# Reshaping a nanobody against an AraC/XylS-type helix-turn-helix protein

A lone tyrosine stands out among the arginines and small nonpolar residues of one mostly helical surface on this target, an HTH AraC/XylS-type domain-containing protein from Pseudonocardiaceae. Proteins of this family typically bind DNA and regulate transcription.

Target sequence: MAVDLIEAGPERPHTAGSLAAAAGVGTRALQGGFRRQLGMTPTEYLRDARLRRVREELLALDPQVGAVARVARRWGFRHLGRFSGWYRDRFGESPAQTLRR

Starting nanobody (VHH): QVQLQESGGGLVQPGGSLRLSCAASGSTSSIVAYGWYRQAPGKQREQVATITSGGAIGYADSVKGRFTISRDNAKNTVYLQMNSLKPEDTAVYYCNAFTVRGGVFISLSWGQGTQVTVSS

Structure prediction before any mutation:
Amino acid sequence: MAVDLIEAGPERPHTAGSLAAAAGVGTRALQGGFRRQLGMTPTEYLRDARLRRVREELLALDPQVGAVARVARRWGFRHLGRFSGWYRDRFGESPAQTLRR
Amino acid sequence: QVQLQESGGGLVQPGGSLRLSCAASGSTSSIVAYGWYRQAPGKQREQVATITSGGAIGYADSVKGRFTISRDNAKNTVYLQMNSLKPEDTAVYYCNAFTVRGGVFISLSWGQGTQVTVSS
Repeated sequence: MAVDLIEAGPERPHTAGSLAAAAGVGTRALQGGFRRQLGMTPTEYLRDARLRRVREELLALDPQVGAVARVARRWGFRHLGRFSGWYRDRFGESPAQTLRR
Repeated sequence: QVQLQESGGGLVQPGGSLRLSCAASGSTSSIVAYGWYRQAPGKQREQVATITSGGAIGYADSVKGRFTISRDNAKNTVYLQMNSLKPEDTAVYYCNAFTVRGGVFISLSWGQGTQVTVSS
């Protein structure tokens, strides 16, 4: 199941193709099911799962220099600018603001 | 078995607000996601908002920025806050709980629906 695989290890290098193969369906069927039932793509779901894990870790962490970048990379984000934008859109604050809480 | 009970529908003026609730009971541990769907007369049922057990949220484009889905895990209840309502939001709103099996979404239960009517 693609949702279960994502939630078990969102940091893993999932693609629409690998998730479809593990679920035993074609890529088009996987994407259609996600869109129709969840209103999002598998890639959007994966990104959200990664963002949620980053936030969980930042809330538990003592503030340190470079912590945001390190945690984001741990959960599979490669481009910090895009990550920060997605994070703010999802949670209403920057990753640095979450860390300082 | 999962039972779903919707409430909160009604008649409201354009620009007004309503909050829908969907209380789940029974074997709720297998639920992967909840969703709100709507069906207007003569139209197919469409996805409105979904929330997964992990907290991922999806909205239909037509409701983004106006509707907010949320979940209270302690009460096994999902909510749909509907703001800035328009006449085209008039429909029967259904709650659905579903799981994923073999890469396919499977509905575990639907509520009976609650009518939302937006008119002056």

Every structure and outcome here came from prediction, and no binding was measured. Residues are numbered sequentially along each chain, without an antibody numbering scheme. A script chose the swaps, and each design was built on and compared with the template, meaning the best design up to that point. The starting nanobody could not be placed on the target with confidence.

## Gly54→Glu/Ala56→Tyr

Two small CDR2 residues, neither with a known partner on the target, gave way to an acid and an aromatic ring. The design underperformed in silico. It still lacked a reliable pose, so there were no contacts to explain why.

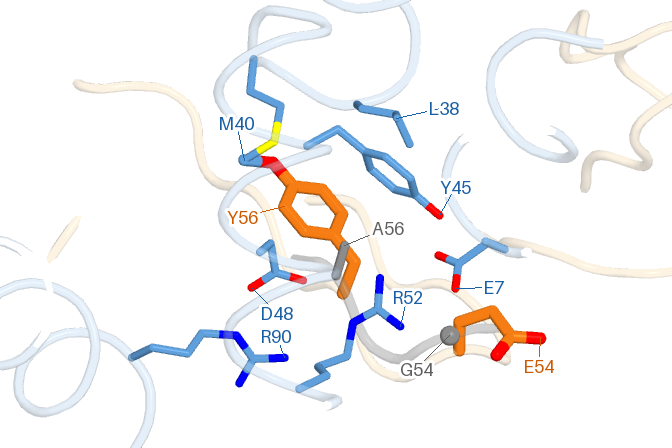
Gly54→Glu/Ala56→Tyr near target Tyr45, Asp48 and Arg52, with old side chains gray, new ones orange and target residues blue. Each close-up shows one of several predicted models, with close polar atoms joined by dashes; only those that persist from model to model count as bonds in the text.

## Tyr59→Asp/Arg101→Ile/Phe105→Pro

These swaps added an acid to CDR2 and took a positive charge and a ring from CDR3, again at positions with no established contacts. The design was predicted to bind worse. Its placement remained uncertain, and the starting sequence stayed the template.

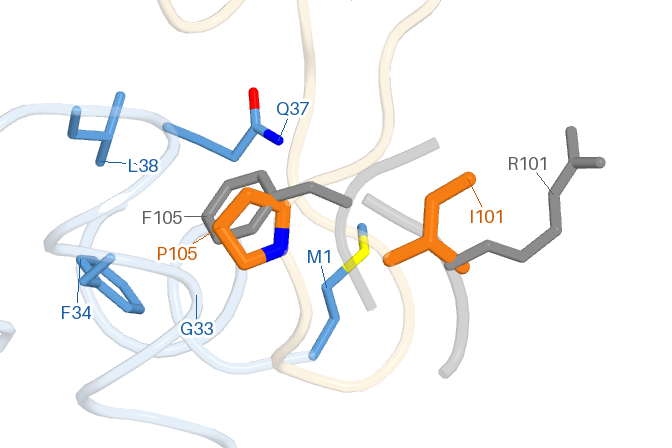
Arg101→Ile/Phe105→Pro with target Gly33, Phe34, Gln37 and Leu38.

## Gly58→His/Phe98→Val

CDR2 gained a side chain at position 58, while CDR3 lost bulk at 98. Neither old residue had a defined contact. This pair was predicted to boost binding greatly, and it became the template.

A confident pose now emerged. The nanobody's His58 lay against target Gly39 and hydrogen-bonded to its backbone, while Val98 just brushed target Gln37. A loop glycine leaves its backbone accessible, which probably suited a flat, polar ring. Removing the phenylalanine may also have made room, and the two effects could not be separated.

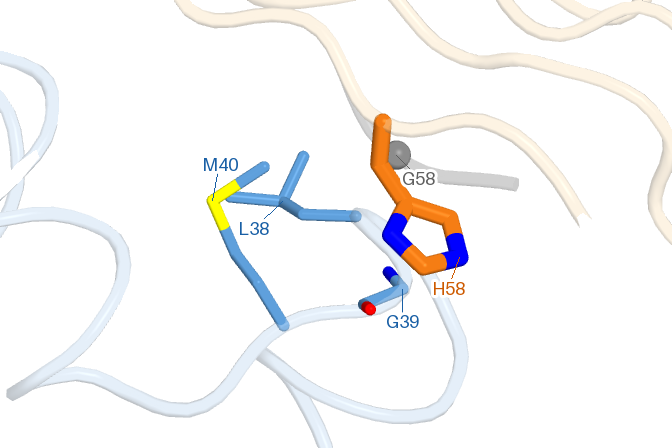
Gly58→His beside target Leu38, Gly39 and Met40.

## His58→Ser/Gly103→Ile

His58 supplied that bond to target Gly39, and Gly103 in CDR3 grazed target Ala23 and Val25. Replacing both was predicted to destabilize the complex severely. The pose was no longer dependable. Serine may have been too short to stand in for histidine, or isoleucine may have crowded or stiffened CDR3.

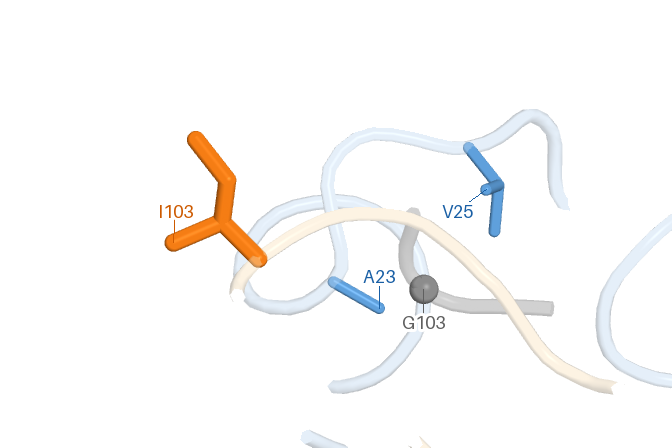
Gly103→Ile near target Ala23 and Val25, with the variant laid onto the template's pose.

## Ala56→Glu/Ile57→Glu

In CDR2, Ala56 nestled against target Met40, Tyr45 and Asp48, and Ile57 rested on target Arg90. With both turned into glutamate, the design was predicted to bind worse.

The nanobody settled in a different pose. Glu56 formed a salt bridge with target Arg47 but also pressed against the like-charged Glu44, and Glu57 found no lasting partner. An acid was probably a poor fit in the original spot beside target Asp48.

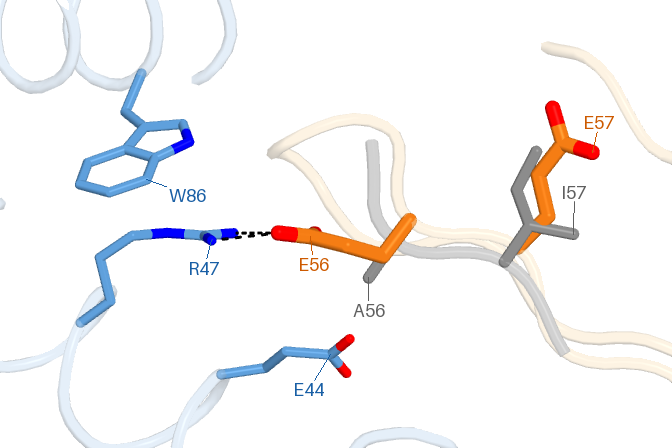
Ala56→Glu/Ile57→Glu with target Glu44, Arg47 and Trp86, the template laid onto the new pose.

## Phe105→Ile

Phe105 in CDR3 covered a largely nonpolar patch made of target Val3, Gly33, Phe34, Gln37 and Leu38. Isoleucine in its place underperformed badly in silico, leaving no trustworthy pose. Hydrophobicity alone was evidently not enough. Isoleucine branches at the β-carbon, right next to the backbone, and that shape may have kept it from reaching into the patch.

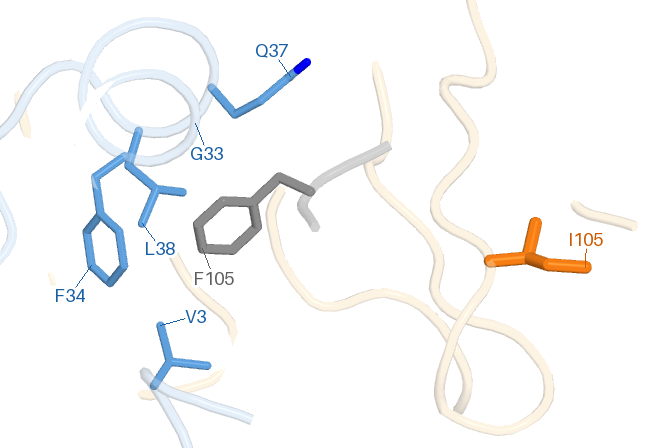
Phe105→Ile with target Val3, Gly33, Phe34, Gln37 and Leu38, the variant laid onto the template's pose.

## Ser107→Thr

Ser107, further along CDR3, made only glancing contact with target Gln37. Adding a methyl group was predicted to be helpful, and Thr107 was carried forward. The threonine hydrogen-bonded to Gln37, plausibly because its branch held the hydroxyl in a better orientation toward the amide.

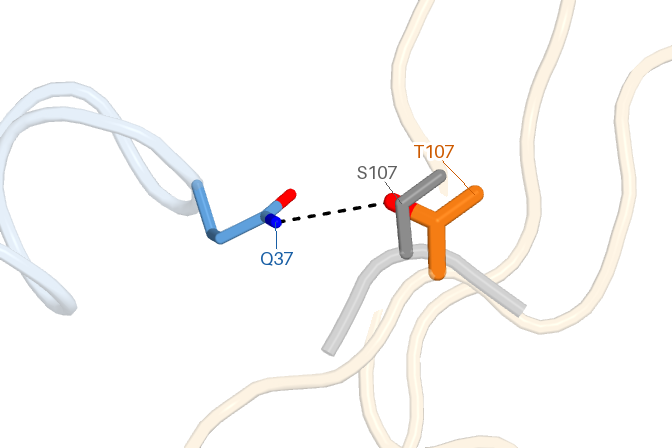
Ser107→Thr beside target Gln37.

## Gly54→Asn/Gly55→Thr/Gly103→Arg

Three glycines acquired side chains. Gly54 and Gly55 had used their backbones to hydrogen-bond to target Arg52 and Arg90, respectively, while Gly103 skimmed target Met1, Ala23 and Val25. The combination was predicted to diminish binding sharply.

In the altered pose, Asn54 had no consistent contact, Thr55 only brushed target Arg47 and Asp89, and Arg103 lay against the equally positive target Arg53. Losing both backbone bonds probably hurt, though no single swap could be blamed.

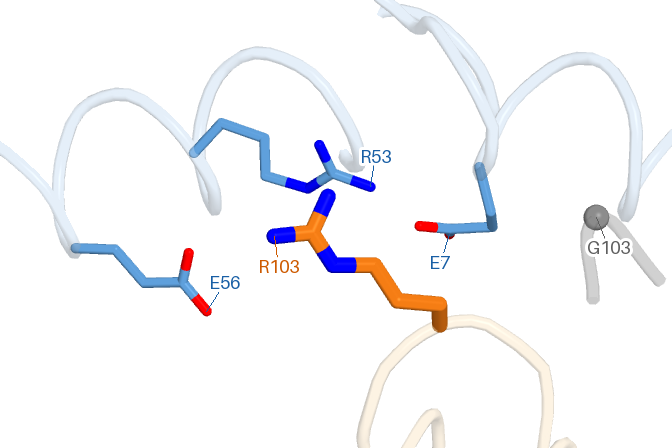
Gly103→Arg with target Glu7, Arg53 and Glu56, the template laid onto the new pose.

## Thr50→Trp/Gly54→Trp/Ile57→Thr

In CDR2, Thr50 sat against target Leu38 and hydrogen-bonded to its backbone, Gly54 bonded to target Arg52, and Ile57 leaned on target Arg90. The three swaps were predicted to be very harmful, and the nanobody could no longer be placed reliably. Two tryptophans were probably more than this close-fitting loop could accommodate.

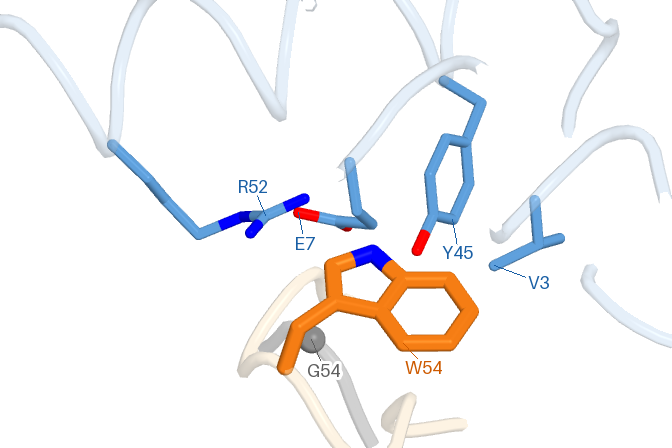
Gly54→Trp with target Val3, Glu7, Tyr45 and Arg52, the variant laid onto the template's pose.

## Ile31→Val/Phe105→Leu/Thr107→Pro

Ile31 in CDR1 had no persistent contact, Phe105 filled the nonpolar patch, and Thr107 bonded to target Gln37. Together these swaps were predicted to be harmless, but they offered no clear gain and were not kept.

Val31 likewise stayed clear of the target. Leu105 retained target Gly33, Phe34, Gln37 and Leu38, giving up only Val3, so an aromatic ring seemed unnecessary. Unlike isoleucine, leucine branches at the γ-carbon, as phenylalanine does. Pro107 lost the hydrogen bond, and the contacts did not explain why that carried no net cost.

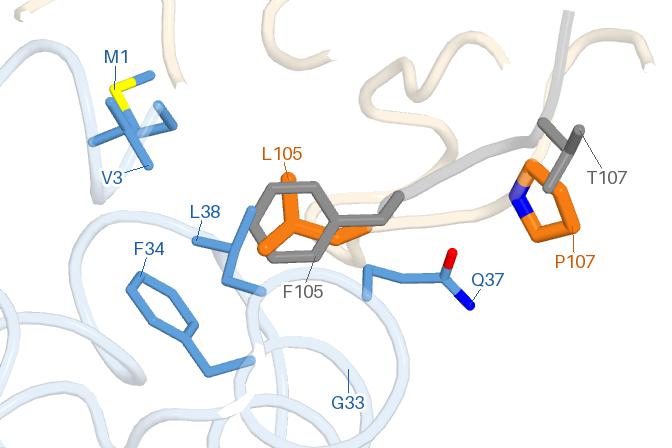
Phe105→Leu/Thr107→Pro with target Val3, Gly33, Phe34, Gln37 and Leu38.

## Ala56→Ser

This swap added a hydroxyl to the methyl group tucked against target Met40, Tyr45 and Asp48. The design underperformed in silico.

Ser56 still touched Met40 and Tyr45 and even gained hydrogen bonds to target Asp48 and Arg52, but the bond from the nanobody's Thr107 to target Gln37 disappeared. The new bonds may not have repaid the cost of burying a polar group, or they may have nudged the nanobody out of register.

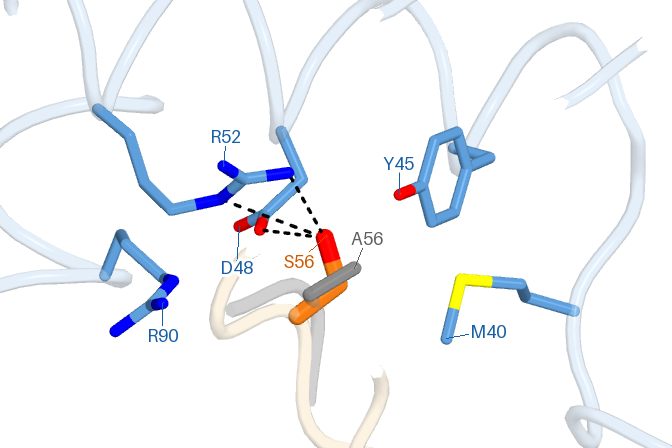
Ala56→Ser among target Met40, Tyr45, Asp48, Arg52 and Arg90.

## Gly54→Arg/Gly102→Leu/Thr107→Ser

Gly54 and Thr107 held hydrogen bonds to target Arg52 and Gln37, respectively, and Gly102 in CDR3 lightly touched target Ala23 and Val25. The resulting design was predicted to bind far worse and had no convincing pose. It reversed the helpful threonine swap and would have put a positive charge near target Arg52, either of which could have contributed, as could the bulk of the leucine.

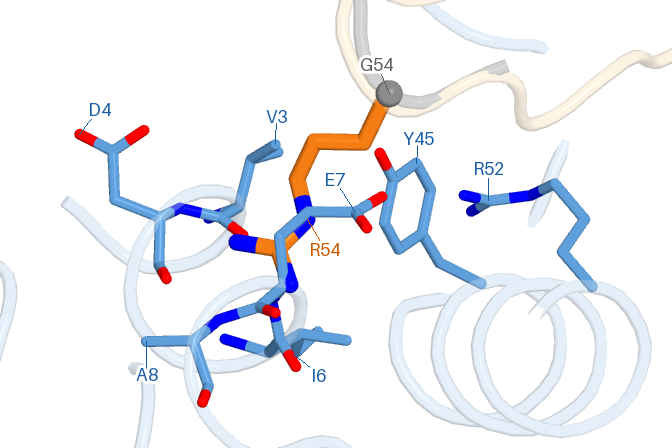
Gly54→Arg with target Glu7, Tyr45 and Arg52, the variant laid onto the template's pose.

## Gly102→Asn

Here Gly102, with its faint contacts to target Ala23 and Val25, was changed alone. Predicted binding was essentially unchanged, and the template stood. Asn102 grazed the same residues, suggesting a peripheral position with room for a small polar side chain.

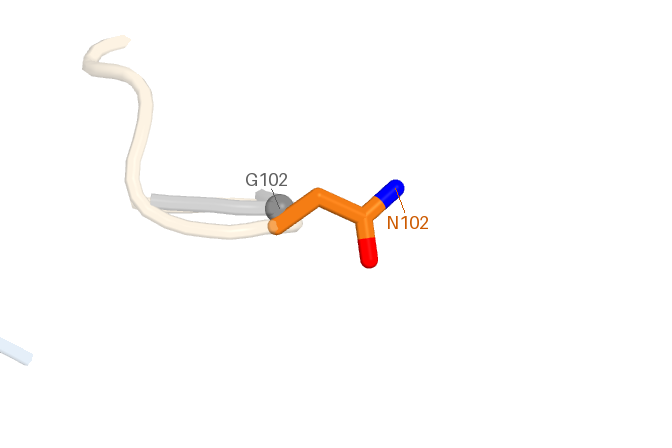
Gly102→Asn, with no target residue near enough to be drawn.

## Gly54→Ala/Phe105→Trp

A methyl group was added where Gly54 bonded to target Arg52, and the ring on the nonpolar patch around target Phe34 was enlarged. The pair was predicted to destabilize the complex profoundly, and no firm pose remained. Tryptophan may have overfilled a space that took phenylalanine or leucine, although the alanine could not be ruled out.

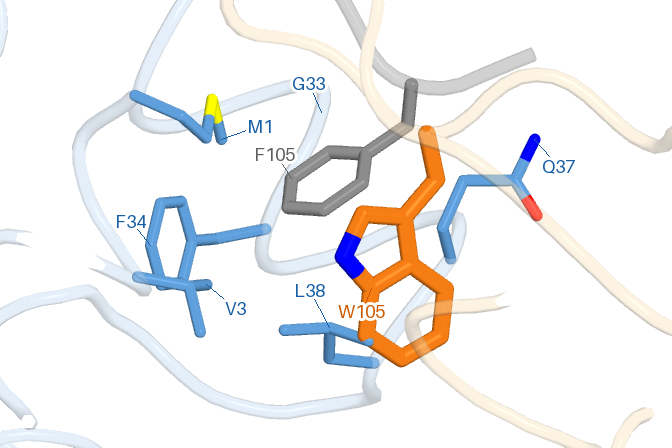
Phe105→Trp with target Val3, Gly33, Phe34, Gln37 and Leu38, the variant laid onto the template's pose.

## Thr50→Asn/Ile57→Val

Thr50 both touched target Leu38 and bonded to its backbone, while Ile57 lay on target Arg90. These modest swaps were predicted to diminish binding. Asn50 and Val57 kept the same neighbors, but the hydrogen bond to Leu38 was gone. That loss was the likeliest cause, with the shorter valine possibly adding to it.

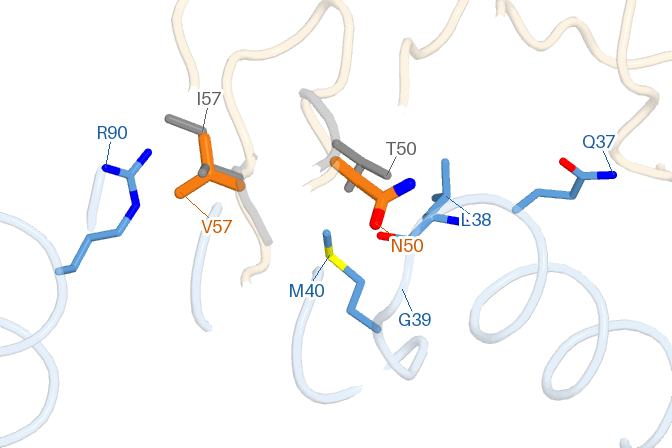
Thr50→Asn/Ile57→Val with target Leu38, Gly39, Met40 and Arg90.

## Gly54→Gln/Gly102→Asn

Amide side chains replaced Gly54, the partner of target Arg52, and Gly102, at the fringe near target Ala23 and Val25. The design performed on a par with the template in silico and was not adopted.

Gln54 preserved the backbone bond to Arg52 and reached target Glu7, while Asn102 just brushed target Val25. Elsewhere, the nanobody's Thr52 lost its hydrogen bond to target Tyr45, and Ala56 lost touch with target Met40. Gains and losses may have canceled. Position 54 therefore did not strictly need glycine, which left the companion swaps as real suspects in the earlier setbacks.

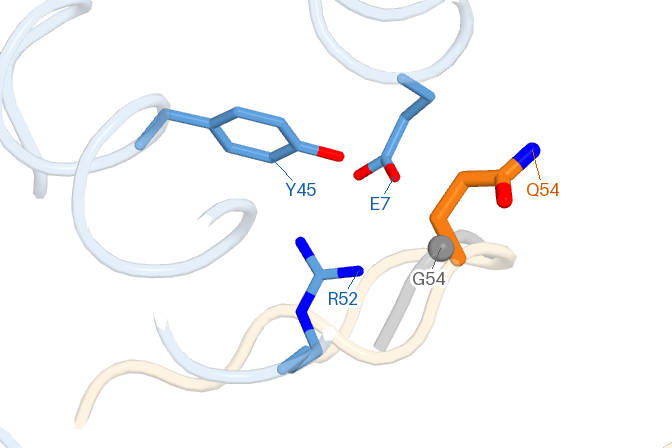
Gly54→Gln with target Glu7, Tyr45 and Arg52.

## Val104→Leu/Phe105→Leu/Ile106→Val

Of these consecutive CDR3 residues, Val104 scarcely reached target Val25, Phe105 occupied the nonpolar patch, and Ile106 had no stable contact. The design outperformed the template in silico and replaced it.

Leu104 now packed against target Val25 and Ala29, Leu105 covered target Gly33, Phe34, Gln37 and Leu38, and Val106 brushed Gln37. In CDR2, Ala56 lost its contact with target Met40. The longer reach of Leu104 onto small nonpolar residues was a plausible source of the gain, but it was never tested alone.

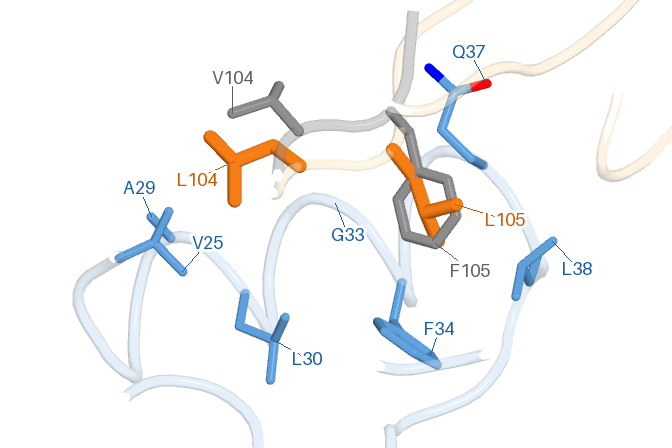
Val104→Leu/Phe105→Leu with target Val25, Ala29, Gly33, Phe34, Gln37 and Leu38.

## Leu105→Val

Leu105, seated on target Gly33, Phe34, Gln37 and Leu38, was shortened by one carbon. This was predicted to be highly harmful, and confidence in the pose collapsed. Valine is β-branched like isoleucine, which reinforced the inference that this patch needed a side chain that is slim at its base and wider further out.

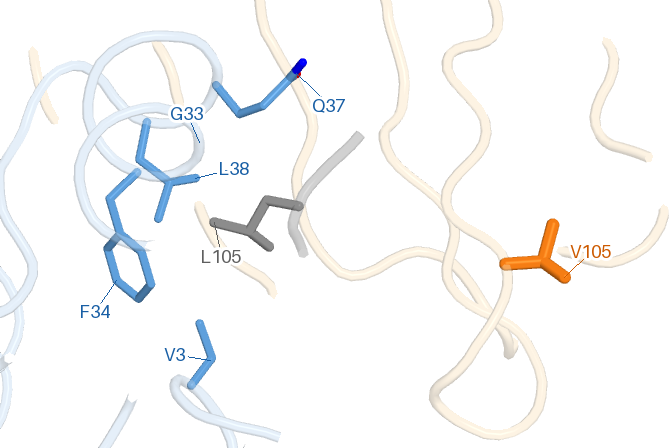
Leu105→Val with target Val3, Gly33, Phe34, Gln37 and Leu38, the variant laid onto the template's pose.

## What the target wants from a binder

The best design carried Gly58→His/Phe98→Val/Val104→Leu/Phe105→Leu/Ile106→Val/Ser107→Thr. It had a confidently modeled interface and was predicted to bind far better than the starting nanobody.

Final sequence: QVQLQESGGGLVQPGGSLRLSCAASGSTSSIVAYGWYRQAPGKQREQVATITSGGAIHYADSVKGRFTISRDNAKNTVYLQMNSLKPEDTAVYYCNAVTVRGGLLVTLSWGQGTQVTVSS

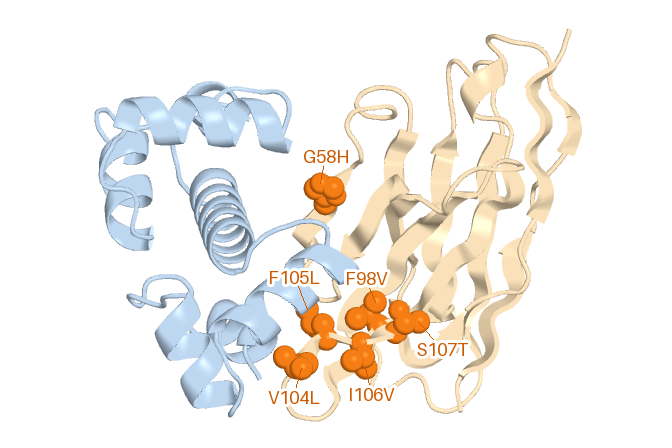
The final complex, with the target pale blue, the nanobody pale orange and side chains that differ from the start as orange spheres.

The predictions favored a binder that closely followed the target from Gly33 to Gly39. In CDR3, that meant leucine or phenylalanine at 105, against target Gly33, Phe34, Gln37 and Leu38. The best design flanked it with Leu104 on target Val25 and Ala29, and with Val98 and the hydrogen-bonding Thr107 at target Gln37. Polar side chains engaged the target's backbone: framework Gln47 at Arg36 and Gln37, Thr50 at Leu38, and His58 at Gly39.

In CDR2, the predictions favored small residues. Thr52 touched target Leu38 and bonded to Tyr45, Ala56 sat against that same tyrosine, and the backbones of Gly54 and Gly55 bonded to target Arg52 and Arg90. Glutamine at 54 and asparagine at 102 were tolerated.

The clearest things to avoid, as computed, were a β-branched residue at 105 and a hydroxyl at 56. Acids at 56 and 57, tryptophans in the interface, and replacements of Thr50, Gly55, His58 or Gly103 also fared poorly, though only ever in combination with other swaps.